# Recognition of a type II secretion protein E domain by a minibinder

The surface covered by the binder centered on the largely nonpolar β-strands of the target, a bacterial type II secretion system protein E domain-containing protein, and extended onto neighboring helices and loops. The 68-residue minibinder paired its single strand with target strands on both sides and laid two helices across the adjoining side chains.

Target sequence: MNALREDPDVILVGEMRDLETISMALTAAETGHLVFSTLHTISAAETIERIIDVFPPHQQNQVRMQLAGSILGVIAQILLPTLDEKGRVPAVEVMIANPAIRNLIREGKVHQIPSTIQTSKKDGMQSLDQSLKDLVMEDKISQEEAIKKAIDKKAFMENQYL

Starting binder sequence: DEEEEKEPSIEILMSKFETIFKFQGKDSERAVEVFKKILEENEFEDDDEFVIVILKKPDKKKKKKKKK

Here is the predicted structure of the unmutated complex.
Amino acid sequence: MNALREDPDVILVGEMRDLETISMALTAAETGHLVFSTLHTISAAETIERIIDVFPPHQQNQVRMQLAGSILGVIAQILLPTLDEKGRVPAVEVMIANPAIRNLIREGKVHQIPSTIQTSKKDGMQSLDQSLKDLVMEDKISQEEAIKKAIDKKAFMENQYL
Amino acid sequence: DEEEEKEPSIEILMSKFETIFKFQGKDSERAVEVFKKILEENEFEDDDEFVIVILKKPDKKKKKKKKK
Repeated sequence: MNALREDPDVILVGEMRDLETISMALTAAETGHLVFSTLHTISAAETIERIIDVFPPHQQNQVRMQLAGSILGVIAQILLPTLDEKGRVPAVEVMIANPAIRNLIREGKVHQIPSTIQTSKKDGMQSLDQSLKDLVMEDKISQEEAIKKAIDKKAFMENQYL
Repeated sequence: DEEEEKEPSIEILMSKFETIFKFQGKDSERAVEVFKKILEENEFEDDDEFVIVILKKPDKKKKKKKKK
């Protein structure tokens, strides 16, 4: 923790596992700190939902407002074995908090985040499943490994027949 | 011999962080250096799956300077 904080304006909070840790991260961000924090989720949408769900229901609207106002983005990574099995390569989902994303968070419409990511590639966003498809098309991972990790396995598998 | 896996992942994640930061109108070499240290200290080495959330309330005062 202390070794990672060389700039007084930058804080690593560690894993967001409980209400106290998440409250501290949101407060630090609101006071002007750049906050990095980790979770064990697989997508941006799940991440947002889990952060909010830690709070009791009567606080969740306030948390949605705080999170929407402070979030800059989410980076989700998974590692997959390469075709030659000599190593692993990352598939990465990127959510950038543009106005549409911030509104979805405020309104509690996290289920619409995946489609917003998919339609916002021009902003630099990338869904996990698109990253997996790119890796398969680039011959870096197998279709089988990609399907194991895909969020929407049915849509991913539709192209196997062709 | 087996160096390529760490470097490609770090470079990709660094690029994505920079994209997020630039979209938000932010530019800080120190923030990039801290992000890189987080990745290099292998806090994520035992996890095949992880997420990093990046938070900072936007700066309000810079808008007033641009309206001269």

All structures and binding effects described here were computed, and none was tested by experiment. Each trial applied several substitutions to the running best, initially the starting binder, so any explanation resting on one residue was an inference.

## The helices and the strand beside them

In trial 1, with tyrosine in place of Ile20, tryptophan in place of Phe21 and glutamate in place of Ile38, predicted affinity fell sharply. The complex could not be modeled reliably. Ile20, on the first helix, had nestled among target Leu72, Ile75, Val94 and Ile96, and Ile38, on the second, against target Leu12 and Phe36. Added bulk and charge probably suited these nonpolar sites poorly.

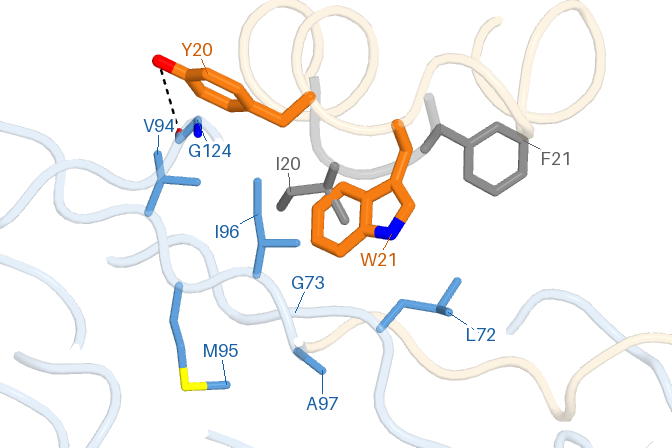
Tyr20 and Trp21 replacing Ile20 and Phe21 near target Leu72, Val94 and Ile96, with old side chains gray, new ones orange and target residues blue. Throughout, dashed lines are the polar contacts of just the one model drawn; the text follows the consensus of the predictions, so the two can differ.

In trial 2, phenylalanine in place of both Glu41 and Ile54, with tyrosine in place of Phe50, was predicted to make a poorer binder. On the strand, Tyr50 added a hydrogen bond to target Gln77 and Phe54 reached target Ile75. Phe41 found no lasting partner, however, and Leu55 lost target Ser70, perhaps disturbed by its larger neighbor.

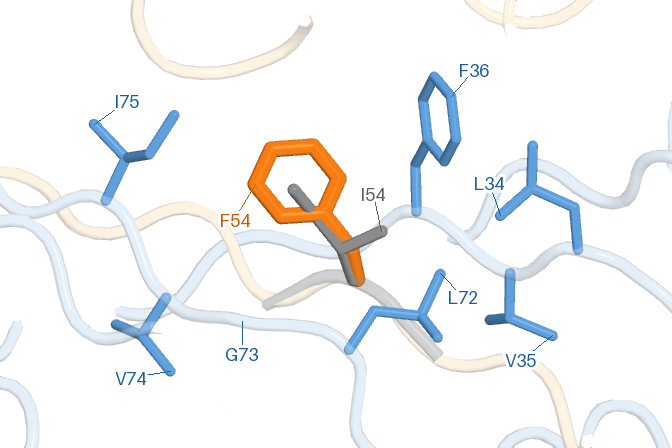
Phe54 replacing Ile54 near target Phe36, Leu72 and Ile75.

Once trial 3 put isoleucine in place of Phe23 and arginine in place of both Lys37 and Lys56, binding was expected to decrease. Phe23 had covered target Ile96, Asn98 and Asp123, whereas the smaller Ile23 reached only Ile96. Both arginines preserved charge, yet Arg37 lost the salt bridge to target Glu6, and Arg56 the hydrogen bond to target Gly32.

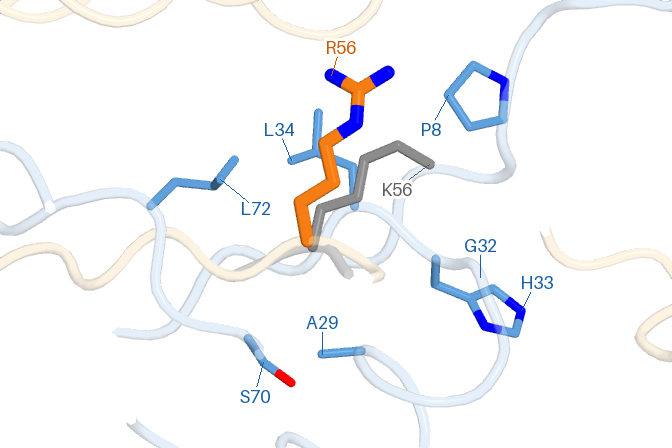
Arg56 replacing Lys56 near target Gly32, His33 and Leu34.

When trial 4 introduced phenylalanine in place of both Gln24 and Leu55, and serine in place of Val51, modeled affinity fell. Ser51 gained hydrogen bonds to target Thr41 and Thr47, and Phe55 reached target Met16 and Leu67. Phe24, however, could not reproduce glutamine's hydrogen bonds to target Leu72, Ala97 and Arg102, a plausible cost.

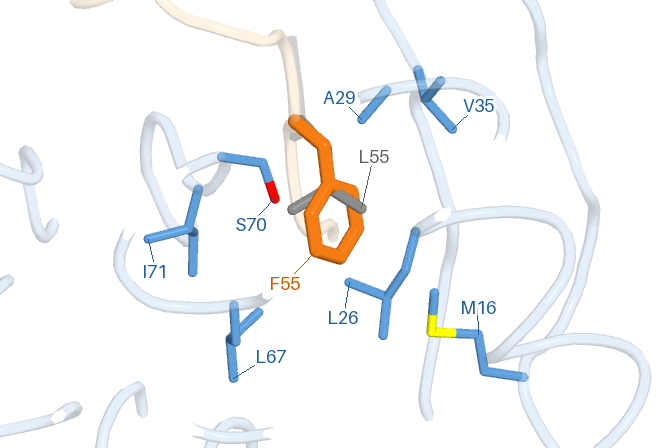
Phe55 replacing Leu55 among target Met16, Val35 and Leu67.

Valine in place of Leu13 and arginine in place of Ile54, in trial 5, were predicted to leave a far poorer binder. No dependable bound arrangement emerged. Ile54 had rested against target Phe36 and Leu72, where a charged group would probably lose water without finding a compensating partner.

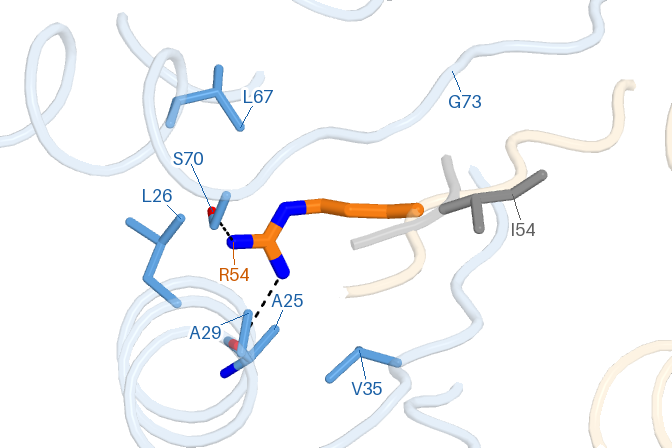
Arg54 replacing Ile54, shown with target Val35, Ser70 and Gly73.

With arginine in place of Ile20 and leucine in place of Lys37 in trial 6, binding was expected to weaken. Arg20 hydrogen-bonded to the backbone of target Gly124 and still touched Val94, but abandoned the rest of isoleucine's nonpolar site. Uncharged Leu37 forfeited the salt bridge to target Glu6.

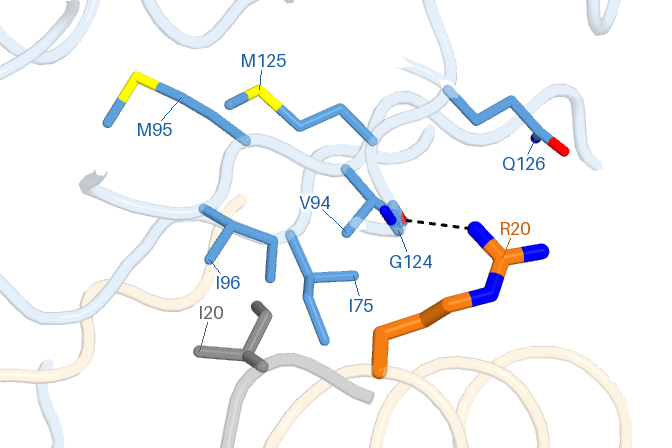
Arg20 replacing Ile20 near target Val94 and Gly124.

Trial 7 put lysine in place of Phe23 and tyrosine in place of Leu55, and computed affinity dropped steeply. Lys23 no longer reached target Asn98. Tyr55 left target Ser70 and Ile71 for Met16, Leu26 and Leu67, while the binder's Val53 lost target Leu39. Either the missing ring on the helix or the repacking along the strand could have contributed.

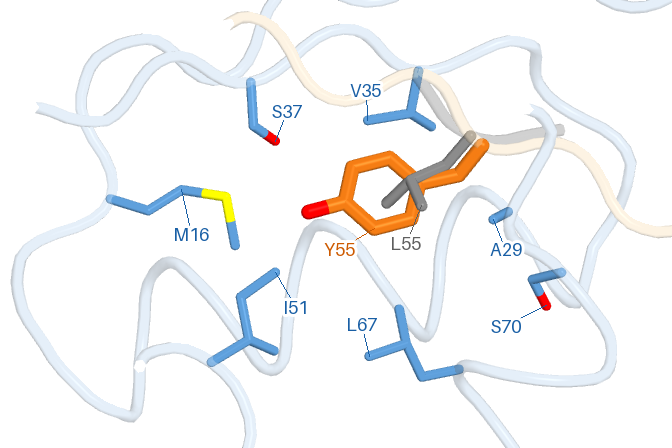
Tyr55 replacing Leu55 among target Met16, Ser37 and Leu67.

In trial 8, tyrosine in place of Lys37, asparagine in place of Asp48 and alanine in place of Ile54 were predicted to give a much poorer binder. The salt bridges to target Glu6 and Arg88 disappeared, as did Asp48's backbone hydrogen bond to target Leu79. Ala54 kept isoleucine's partners, but its methyl group presumably filled the space less well.

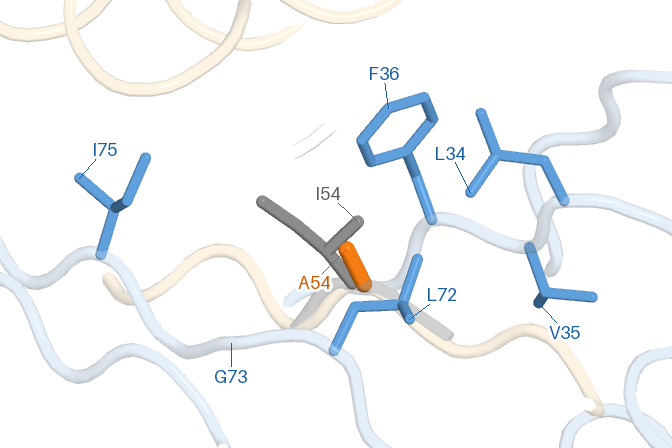
Ala54 replacing Ile54 beside target Phe36 and Leu72.

## The strand and the flanking loops

Once trial 9 introduced serine in place of Val51 and methionine in place of Lys56, binding was expected to increase. Ser51 preserved the backbone pairing with target Leu39 and hydrogen-bonded to target Thr41 and Thr47, which valine had merely touched. Met56 lay along target Gly32, His33, Leu34 and Leu72. A hydroxyl among threonines and an uncharged chain beside leucines both seemed apt, although their contributions could not be separated. Both substitutions were carried forward.

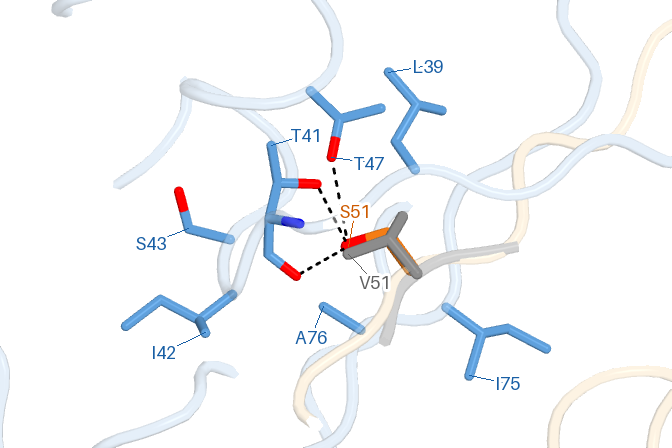
Ser51 replacing Val51 near target Leu39, Thr41 and Thr47.

With tyrosine in place of both Ile20 and Lys26 in trial 10, predicted affinity fell far below the new running best. Tyr26 still met target Leu72. Tyr20 hydrogen-bonded to that residue's backbone, but Gln24 lost its own bond there, and position 20 no longer touched target Ile75 or Val94. The ring seemed too large for the site.

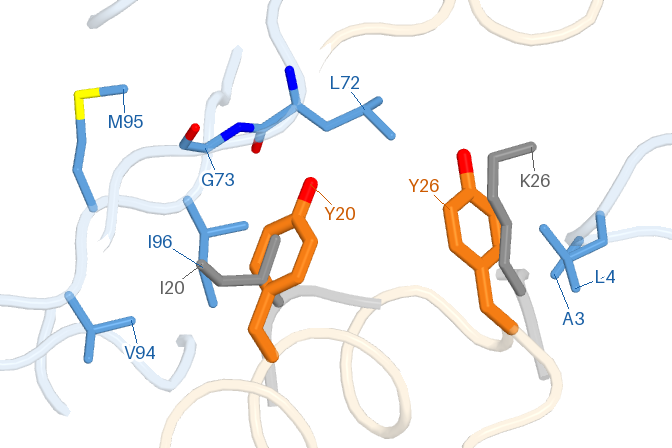
Tyr20 and Tyr26 replacing Ile20 and Lys26 near target Leu72 and Ile96.

In trial 11, phenylalanine in place of both Leu55 and Pro58, with isoleucine in place of Met56, was predicted to weaken the binder. Phe55 exchanged target Ala29 for Met16, Ile56 added target Pro8, and Phe58 made no persistent contact. Farther off, Arg30 lost a salt bridge to target Asp7. The local contacts did not clearly explain the decline.

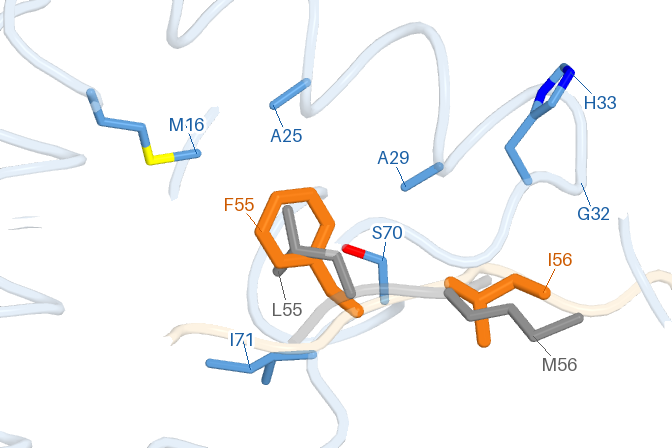
Phe55 and Ile56 replacing Leu55 and Met56 near target Met16, His33 and Ile71.

Given glutamate in place of Lys57 and tyrosine in place of Pro58 in trial 12, binding was expected to stay about level, and neither was kept. Glu57 retained the backbone hydrogen bond to target Ala29, which probably explained why charge reversal was tolerated. Tyr58, like proline, only grazed target Gly69.

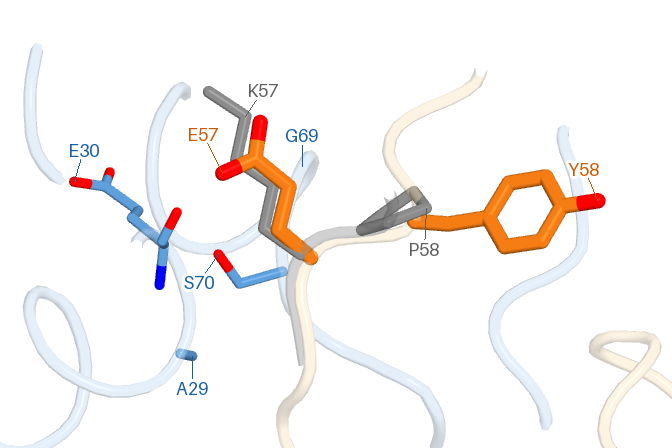
Glu57 and Tyr58 replacing Lys57 and Pro58 near target Ala29, Glu30 and Gly69.

When trial 13 put arginine in place of Phe21, tyrosine in place of Leu55 and phenylalanine in place of Pro58, modeled affinity roughly held. Arg21 gave up target Leu34 and Leu72, and Phe58 remained peripheral. Tyr55 formed a hydrogen bond to target Ser37 that was absent in trial 7, possibly offsetting the loss. Tyrosine could thus be accommodated here, though the running best stood.

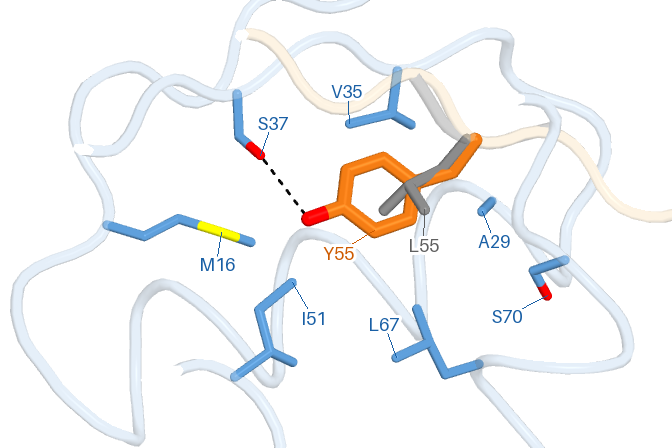
Tyr55 replacing Leu55 near target Val35, Ser37 and Leu67.

In trial 14, leucine in place of Pro8, isoleucine in place of Lys26 and tyrosine in place of Glu49 were predicted to make a better binder. Leu8, a residue better suited to a helix than proline, gained contact with target Pro90. Ile26 offered target Leu72 a wholly nonpolar side chain. Tyr49 surrendered a salt bridge to target Lys149 but spread over target His40 and Thr41 as well as Ile42 and Ile78. Broader packing plausibly explained the joint gain, and all three entered the running best.

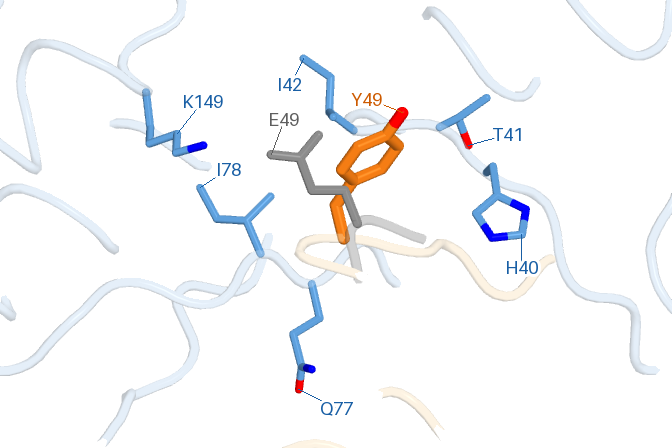
Tyr49 replacing Glu49 near target His40, Ile42, Ile78 and Lys149.

## The first helix and the rim

With histidine in place of Gln24 and leucine in place of Ile26 in trial 15, binding was expected to remain near the running best, and neither was adopted. Unlike the earlier phenylalanine, His24 preserved the hydrogen bond to the backbone of target Leu72. It also leaned on target Ile96 and Ala97, whereas Leu26 scarcely reached the target.

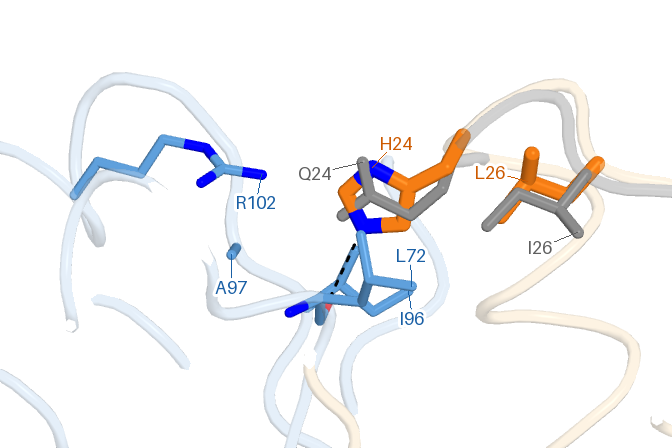
His24 and Leu26 replacing Gln24 and Ile26 near target Leu72, Ile96 and Ala97.

Trial 16 introduced phenylalanine in place of Leu13, glutamate in place of Ile20 and glutamine in place of Glu45, and predicted affinity fell sharply. Glu20 held none of isoleucine's contacts, probably because a carboxylate is costly to bury. The helix found different partners, with Phe13 meeting target Ile75 and Phe17 leaving target Phe36. A new backbone hydrogen bond from Gln45 to target Arg88 evidently did not compensate.

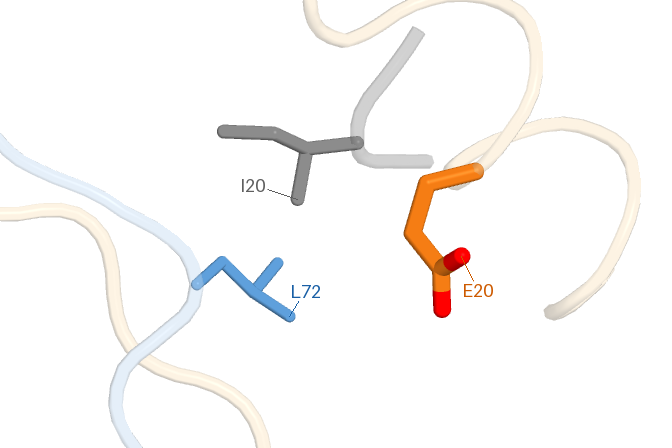
Glu20 replacing Ile20, shown with target Leu72 and the old binder superimposed on the new pose.

In trial 17, threonine in place of Ile26, phenylalanine in place of Glu45 and leucine in place of Ile52 were predicted to leave binding essentially unchanged, and were set aside. Leu52 maintained the backbone pairing with target Ile75, which required no particular side chain. Thr26 withdrew from target Leu72, and Phe45 only brushed target Leu79 and Arg88.

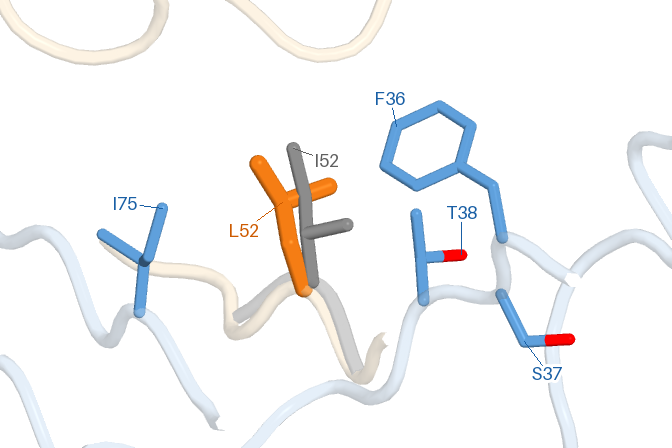
Leu52 replacing Ile52 near target Phe36, Thr38 and Ile75.

Once trial 18 put glutamate in place of Lys16 and arginine in place of Lys61, binding was expected to stay roughly level, and the running best was retained. Glu16 lay against target Ile75 and Val94 as lysine had, suggesting that the aliphatic stem mattered more than the charge. Arg61, in the binder's third helix, had no stable partner.

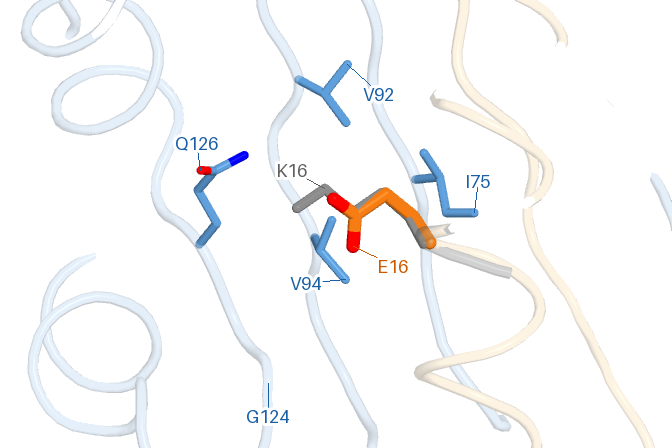
Glu16 replacing Lys16 near target Ile75 and Val94.

With tryptophan in place of Arg30 and leucine in place of Asp47 in trial 19, computed affinity changed little, and neither was carried forward. Trp30 only skimmed target Val10, on which arginine had rested, and Leu47 stayed at the fringe of target Leu79 and Arg88. Hydrophobic side chains apparently added little without close packing.

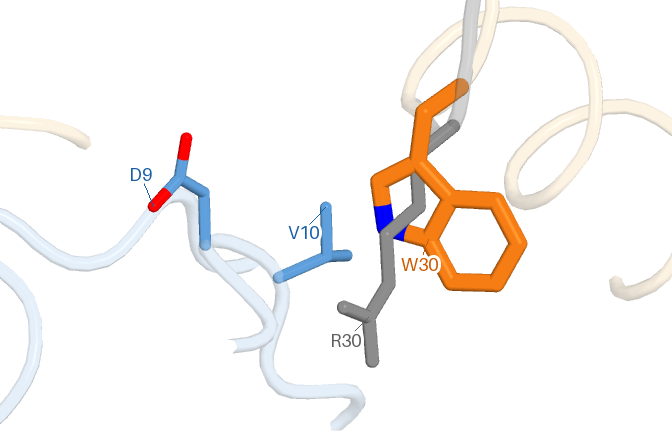
Trp30 replacing Arg30 near target Asp9 and Val10.

## The interface as a whole

The best design came from trial 14. It carried Leu8, Ile26, Tyr49, Ser51 and Met56, and was predicted to bind far better than the starting binder.

Final binder sequence: DEEEEKELSIEILMSKFETIFKFQGIDSERAVEVFKKILEENEFEDDDYFSIVILMKPDKKKKKKKKK

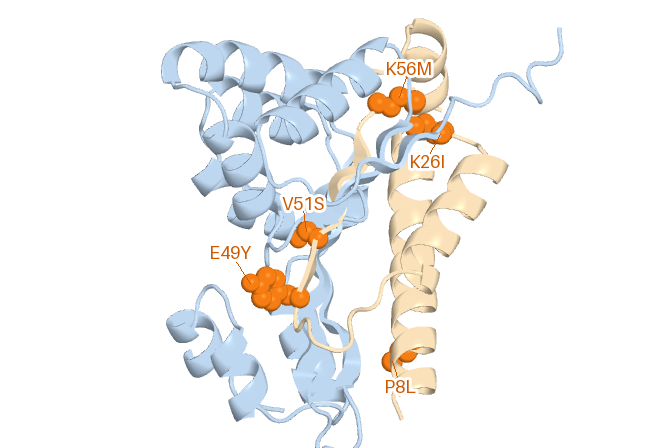
The final complex, with the target pale blue, the binder pale orange and side chains that differ from the start as orange spheres.

The predictions favored a binder whose backbone paired with the target from position 48 to 57. Along that stretch they favored aspartate at 48 opposite target Arg88, a broad aromatic ring at 49, a small hydroxyl at 51 beside target Thr41, isoleucine at 54 against target Phe36 and Leu72, leucine at 55 and methionine at 56. On the first helix they favored leucine at 8, compact nonpolar isoleucine at 20, phenylalanine at 23 and a hydrogen-bond donor at 24. The binder's Phe17, Phe35 and Ile38 supplied further nonpolar cover for target Phe36.

Although no substitution was tested alone, the predictions argued most consistently against charge or aromatic bulk at 20 and 54, and against shrinking 54. They also disfavored removing the ring at 23, and no design with a ring at 55 improved. Charge reversal at 16 and 57 was tolerated, while larger nonpolar groups at the loosely engaged positions 30, 45, 47 and 58 brought no predicted gain.